Nanobody variants against a Pseudomonas NlpC/P60 domain-containing protein

An aspartate on a helix, ringed by backbone hydrogen bonds from the nanobody's CDR2 loop, was the most distinctive residue of this site on a Pseudomonas NlpC/P60 domain-containing protein. All structures and binding effects here were computed rather than measured, and may be mistaken.

Target sequence: MHRLLQSARQLVGTPYRWGGTSAKTGFDCSGLLVYLFRKEIGLELPRTTRSMIHQKHRQVPRHALKPGDAVFFSHNGGARVSHVGLYLGDDRFIHAPRSGKTVRIDSLSNSYWDRNFTTARRFRH

Starting nanobody: EVQLVESGGGLVQPGGSLRLSCAASGFTFSYYKMSWVRQAPGKGLEWIGRIGYSGGANYNPSLESLVTISRDNSKNTLYLQMNSLRAEDTATYYCARVSGLIIGDNPLLKIDVWGQGTTVTVSS

Computed backbone of the complex, before any changes:
């Protein structure tokens, strides 16, 4: 809970890197989750945000989020899901936002993330 | 029973403003994103916008400067503020509950509950 969340928080400040899955060189949004789940849970997630959503994993409604859930967003007002982060509790999530930025914690209550929130998945058994 | 009941429609002069309300009942309002949709006489449905769980809103770009969507979760009420109204804004306005599932890119296909609508007429 526990180790996954603790490891995630330690990655704050890591550079964004397109296609990245490495704490040393950086992450893209899905790469951050792939790294964390492999390292701390031993679970291999699909590499892309689109593939993660199509997994036969339990969907989680917005009001039932628990720490460790994957939260998914649309981007730039588009209808398609294009971004993912890791829920930390208390409406906070950690993610690699985009090129030129670093891994950071944002709020689901912020107007941008609120309007763009689309769905969530719980990958743990 | 899940219900959405719109109110606040009526006759308004060009250039005027109007605030529509939508009273929600039979479900936990704060658990859902909500939308406004309108239909002008003889035309298809036009999506106005969608509001998130805590107030962040997305708008149809063609209407963005004319409308503001808000919600009050403590009153189970959705609002549509319309300003600088024109004759072309004459329509039936529907409150709509957004489905929790993504089925495609069309925002009208994501709606699982509709209100009965309230009519706005913009006329001299």
């Amino acid at each position: 809970m526990h180790r996954l969340l603790q490891s995630a928080r330690q990655l704050v400040g890591t550079p964004y890197r397109w296609g990245g899955t490495s704490a040393k060189t950086g992450f893209d949004c899905s790469g951050l989750l792939v790294y964390l789940f492999r390292k701390e849970i031993g679970l291999e997630l699909p590499r892309t945000t689109r593939s993660m959503i199509h997994q036969k994993h339990r969907q989680v409604p917005r009001h039932a989020l628990k720490p460790g859930d994957a939260v998914f967003f649309s981007h730039n007002g588009g209808a398609r899901v294009s971004h993912v982060g890791l829920y930390l509790g208390d409406d906070r999530f950690i993610h690699a936002p985009r090129s030129g930025k670093t891994v950071r914690i944002d709020s689901l209550s912020n107007s941008y993330w609120d309007r763009n929130f689309t769905t969530a998945r719980r990958f743990r058994h | 029973e899940v219900q959405l009941v719109e109110s606040g429609g009526g006759l308004v002069q060009p250039g005027g403003s109007l605030r529509l309300s939508c009273a929600a009942s039979g479900f936990t309002f704060s658990y859902y994103k909500m939308s406004w949709v309108r239909q002008a006489p003889g035309k298809g449905l036009e999506w106005i916008g969608r509001i998130g769980y805590s107030g962040g809103a997305n708008y149809n770009p063609s209407l963005e400067s004319l409308v503001t969507i808000s919600r009050d979760n403590s009153k189970n009420t959705l609002y549509l503020q319309m300003n600088s109204l024109r004759a072309e804004d004459t329509a039936t306005y529907y409150c709509a509950r957004v489905s929790g599932l993504i089925i495609g890119d069309n925002p009208l296909l994501k709606i699982d509950v509709w209100g009965q609508g309230t009519t706005v007429t913009v006329s001299s």

Numbering runs sequentially along each chain, with no antibody scheme. The aspartate, target D114, was held by binder residues Y53 to G56. Binder Y31 lay against target H63, and binder K33 and N58 hydrogen-bonded to the target's backbone. Each design was made from and compared with the best so far, called the parent.

(1) G100P/L101F was expected to enhance affinity and became the parent. In CDR3, G100 had made no lasting contact and L101 had only grazed target Q59. Afterward, the backbone of P100 hydrogen-bonded to Q59 and F101 packed against it. Proline may have stiffened the loop while the aromatic ring offered a broader surface, though their effects were not separated.

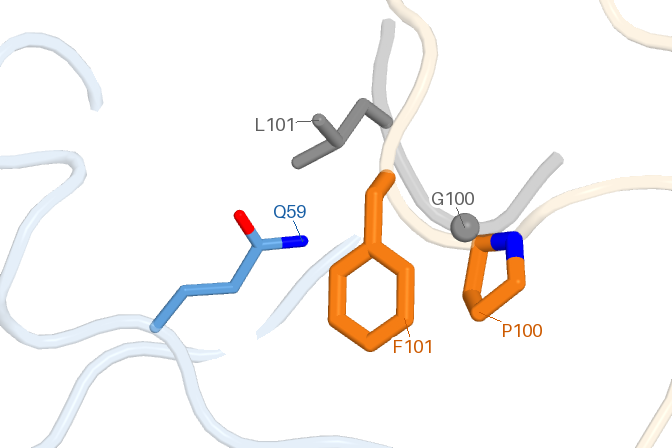
G100P/L101F beside target Q59, with old side chains gray, new ones orange and target residues blue. These views use one predicted model apiece and draw its polar contacts as dashes; the text counts only contacts that most of the models share.

(2) Y31S/F101H was expected to be a far weaker binder and was dropped. The parent's Y31, in CDR1, had rested on target H63, and its F101 on target Q59. The variant could not be placed reliably, so lost packing from a small serine or a more polar ring was only a plausible explanation.

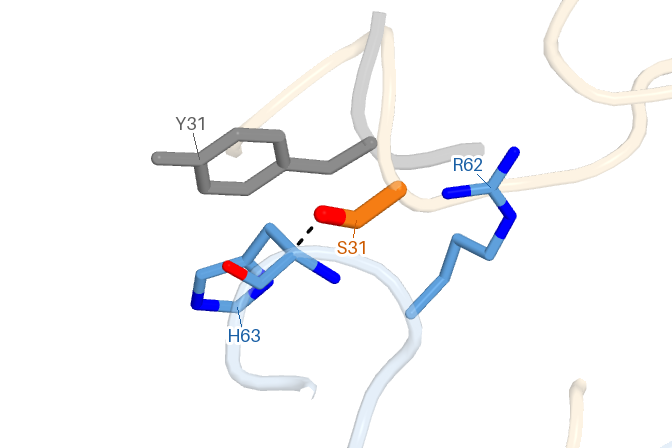
Y31S with target R62 and H63.

(3) Y31H alone was expected to make little difference, and the parent stayed. Histidine lay against target H63 as tyrosine had, suggesting that a smaller ring could serve here.

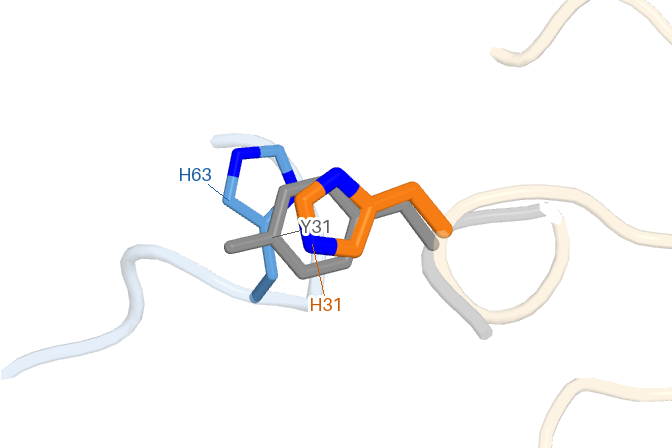
Y31H with target H63.

(4) Y31H/K33R/S99D was expected to help, and all three replacements were carried forward. H31 stayed on target H63. In CDR1, K33 had hydrogen-bonded to the backbone of target R115 and F117, whereas R33 reached only F117. Binder position 99, in CDR3, had no stable contact before or after. Elsewhere, binder I103 gained packing on target T119, binder S54 traded its side-chain hydrogen bond for packing on target S109 and D114, and binder P100 lost its bond to target Q59. These mixed changes singled out no one replacement.

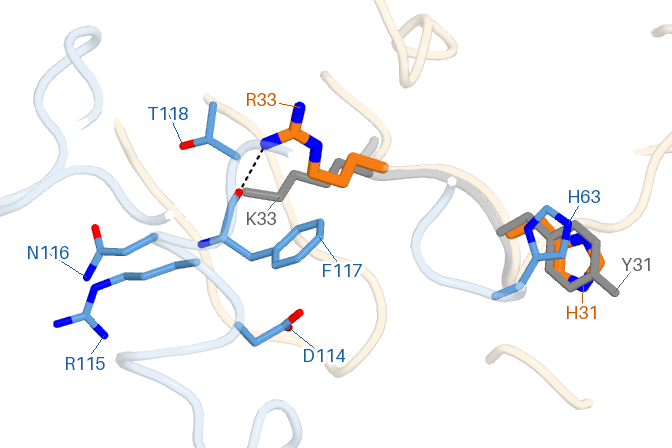
Y31H/K33R with target H63 and D114 through T118.

(5) Y53V/A57G was expected to reduce affinity and was set aside. In CDR2, Y53 had packed against target R62 and F117. Valine kept R62 and the backbone bond to target D114 but lost F117, probably because it was too short. Position 57 only brushed target R115 either way, although glycine might also have loosened the loop.

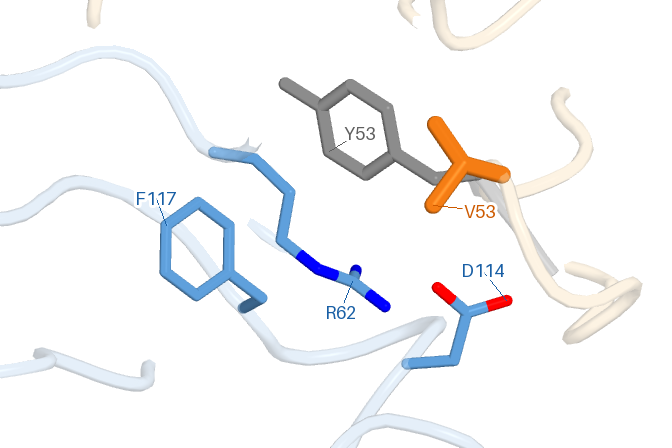
Y53V with target R62, D114 and F117.

(6) With G104S, the nanobody was expected to be a stronger binder, and it became the parent. This CDR3 glycine had skimmed target A79, and serine lightly touched G78 as well. Over in CDR2, S54 gained a hydrogen bond to target R62. Such faint local contact explained little, so serine may have acted by restricting the loop's shape.

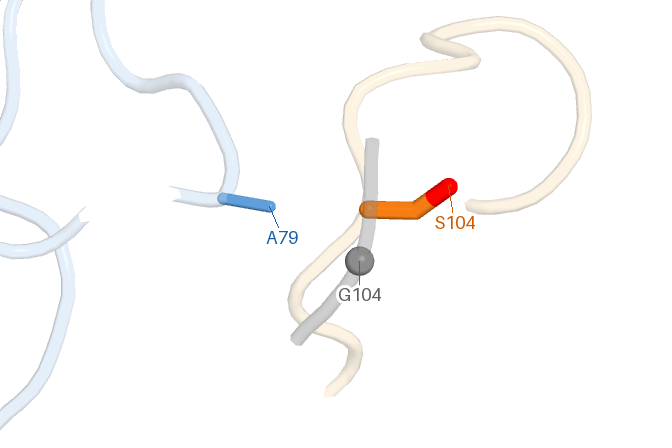
G104S with target A79.

(7) Restoring tyrosine with H31Y was expected to leave affinity about unchanged, so H31 remained. Either ring packed against target H63, in agreement with design 3.

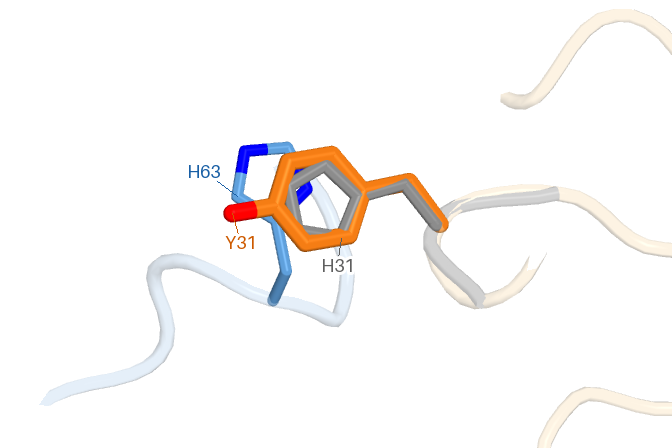
H31Y with target H63.

(8) I103M was expected neither to help nor to hurt, and was not kept. In CDR3, isoleucine had lain against target A79, T118 and T119, and methionine retained A79 and T119. The patch seemed to accept either a branched or a flexible hydrophobic side chain.

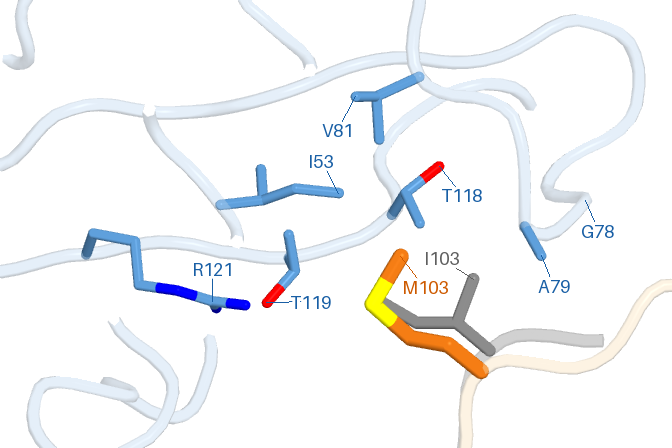
I103M with target A79, T118, T119 and their neighbors.

(9) N58L was expected to bind about as well as the parent, which stayed. By this stage N58, in CDR2, hydrogen-bonded to the backbone and side chain of target N76 and packed on N76 and R115. Leucine gave up those bonds but packed on target N76, G77 and R115, while binder R50 moved its hydrogen bond from the backbone of N76 to that of R115. The new contacts may have offset the lost ones.

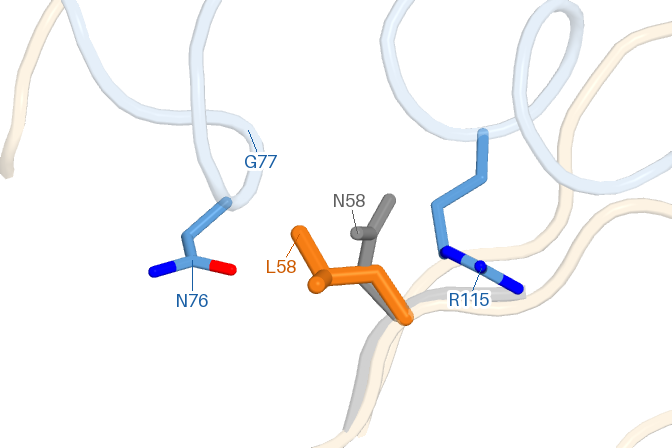
N58L with target N76, G77 and R115.

(10) S54R/I103P was expected to hurt greatly and was discarded. Where S54 had hydrogen-bonded to target R62, arginine brought two positive charges close together, although it also formed a salt bridge with target D91. Proline lost the isoleucine's packing on target A79, T118 and T119. Binder R33 lost its bond to target F117, and binder R50 and N58 rearranged their contacts. Repulsion and lost packing could both have contributed.

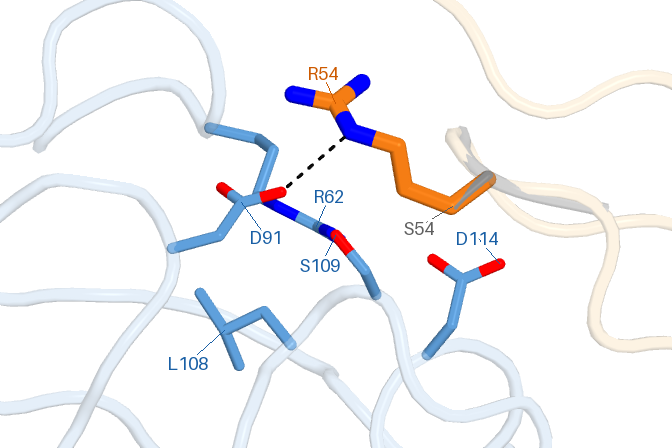
S54R with target R62, D91, S109 and D114.

(11) For R33K/V98E, affinity was expected to hold about level, and neither replacement was adopted. Lysine bonded to the backbone of target F117 as arginine had. Binder position 98, in CDR3, made no persistent contact in either form, and binder R50 lost its bond to target N76. Either basic side chain appeared workable at 33, unless the two replacements had cancelled out.

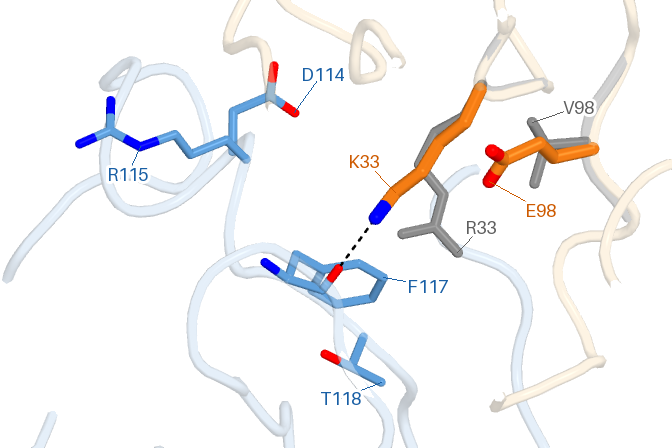
R33K/V98E with target D114, R115, F117 and T118.

(12) H31L/G56Q/N58A was expected to reduce affinity sharply, leaving the parent in place. H31 had contacted target H63, the G56 backbone target D114, and N58 target N76 and R115. No dependable structure emerged to show what became of these contacts. Glycine allows backbone angles that are difficult for other residues, so glutamine may have distorted CDR2, but either accompanying replacement could also have been responsible.

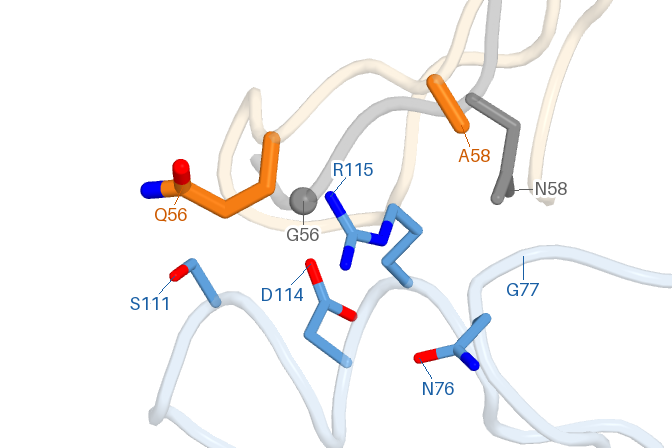
G56Q/N58A with target N76, G77, S111, D114 and R115.

(13) H31S/S104I/K110Y was expected to be a much weaker binder and went no further. It removed the ring beside target H63, put bulk where serine had grazed target G78 and A79, and replaced a CDR3 lysine that had bonded to the backbone of target G77. The variant's placement was too uncertain to apportion the loss.

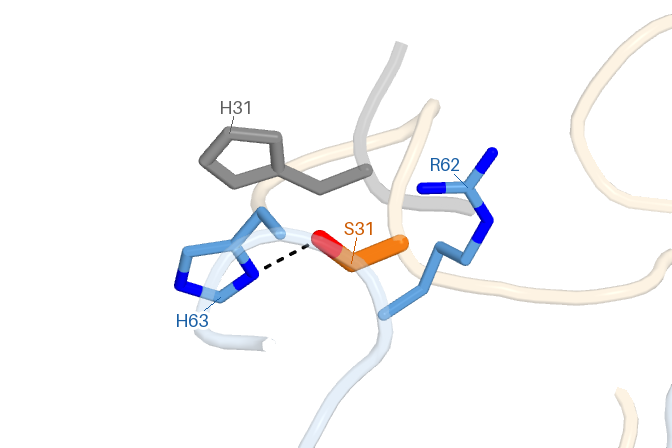
H31S with target R62 and H63.

(14) H31G/S54H/N58D was expected to hurt severely and was not retained. The replaced residues had contacted target H63, R62 and N76, respectively, among others, and the new contacts could not be modelled with confidence. Glycine left no side chain for packing, histidine may have crowded the space beside target D114, and aspartate added a negative charge.

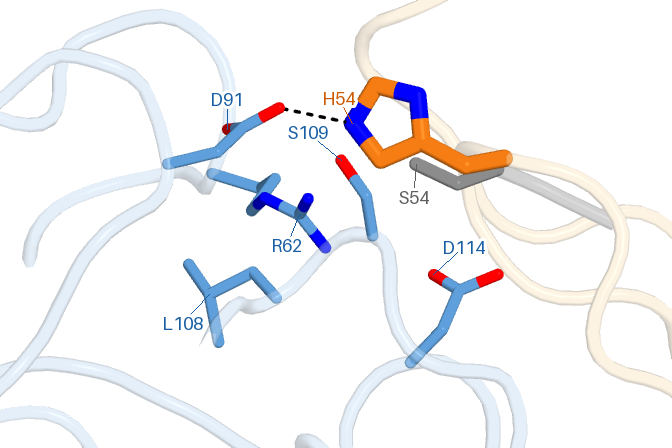
S54H with target R62, D91, S109 and D114.

(15) R50F/N58Q was expected to be a weaker binder, so the parent stood. In CDR2, R50 had hydrogen-bonded to the backbone of target N76, whereas phenylalanine, with no side-chain donor, found no lasting contact. Q58 still packed on N76 and bonded to its backbone, but lost the bond to its side chain and the packing on target R115. Binder R33 and S54 also lost their bonds to target F117 and R62. A thinner polar network may have accounted for the decline.

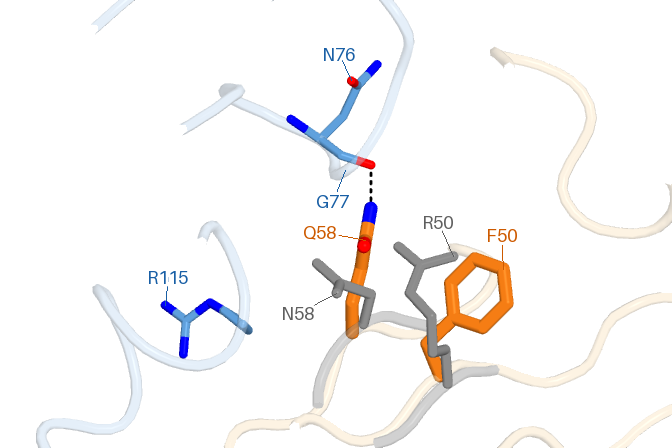
R50F/N58Q with target N76, G77 and R115.

(16) S54A/G56E was expected to reduce affinity greatly and was rejected. Alanine removed the hydroxyl that had bonded to target R62, and glutamate put a negative charge where the glycine backbone had bonded to target D114. Repulsion or backbone strain was plausible, but there was no trustworthy model of the complex to check.

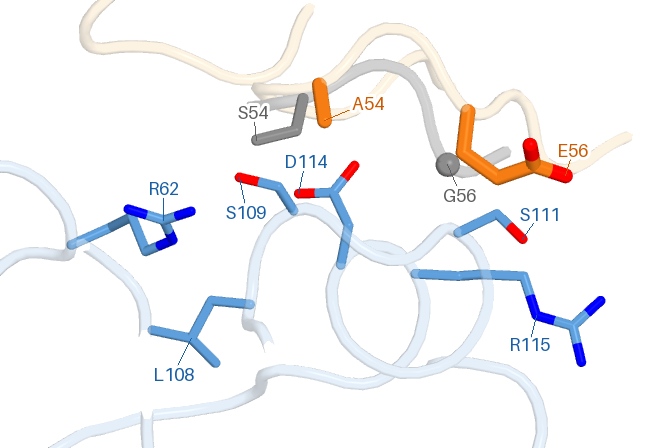
S54A/G56E with target R62, S109, S111, D114 and R115.

The best overall was design 6, which carried Y31H/K33R/S99D/G100P/L101F/G104S. It was expected to be a far stronger binder than the starting nanobody, and its interface was predicted with confidence.

Final sequence: EVQLVESGGGLVQPGGSLRLSCAASGFTFSHYRMSWVRQAPGKGLEWIGRIGYSGGANYNPSLESLVTISRDNSKNTLYLQMNSLRAEDTATYYCARVDPFIISDNPLLKIDVWGQGTTVTVSS

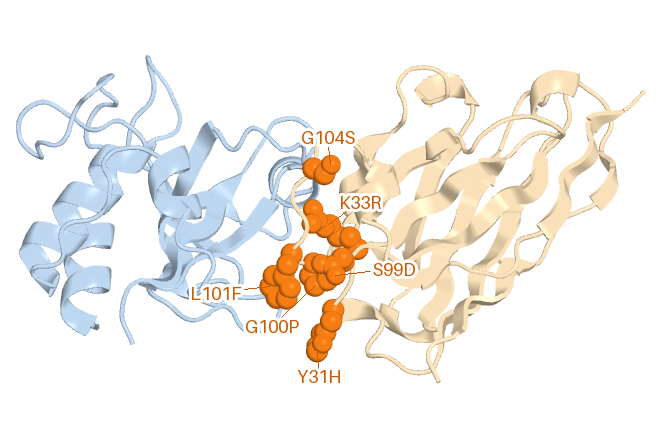
The whole final complex, with the target pale blue, the binder pale orange and side chains that differ from the start as orange spheres.

The predictions favored a CDR2 whose backbone, from 53 to 56, cradled target D114, with the large ring of Y53 reaching target R62 and F117. They favored keeping the small, polar S54 and the glycine at 56. Every design that altered either fared far worse, though always with other replacements present. In CDR1, they favored histidine or tyrosine at 31 against target H63, and arginine or lysine at 33 for the backbone of target F117.

In CDR3, the favored residues were P100 together with F101 near target Q59 and P61, a hydrophobic isoleucine or methionine at 103, and serine over glycine at 104. Binder R50, N58, D105 and K110 hydrogen-bonded to the target loop from N76 to A79, although leucine was tolerated at 58. On the evidence of combined replacements, the predictions argued against losing the rings at 31 and 53, putting proline at 103, and placing a positive charge beside target R62 or a negative one beside target D114.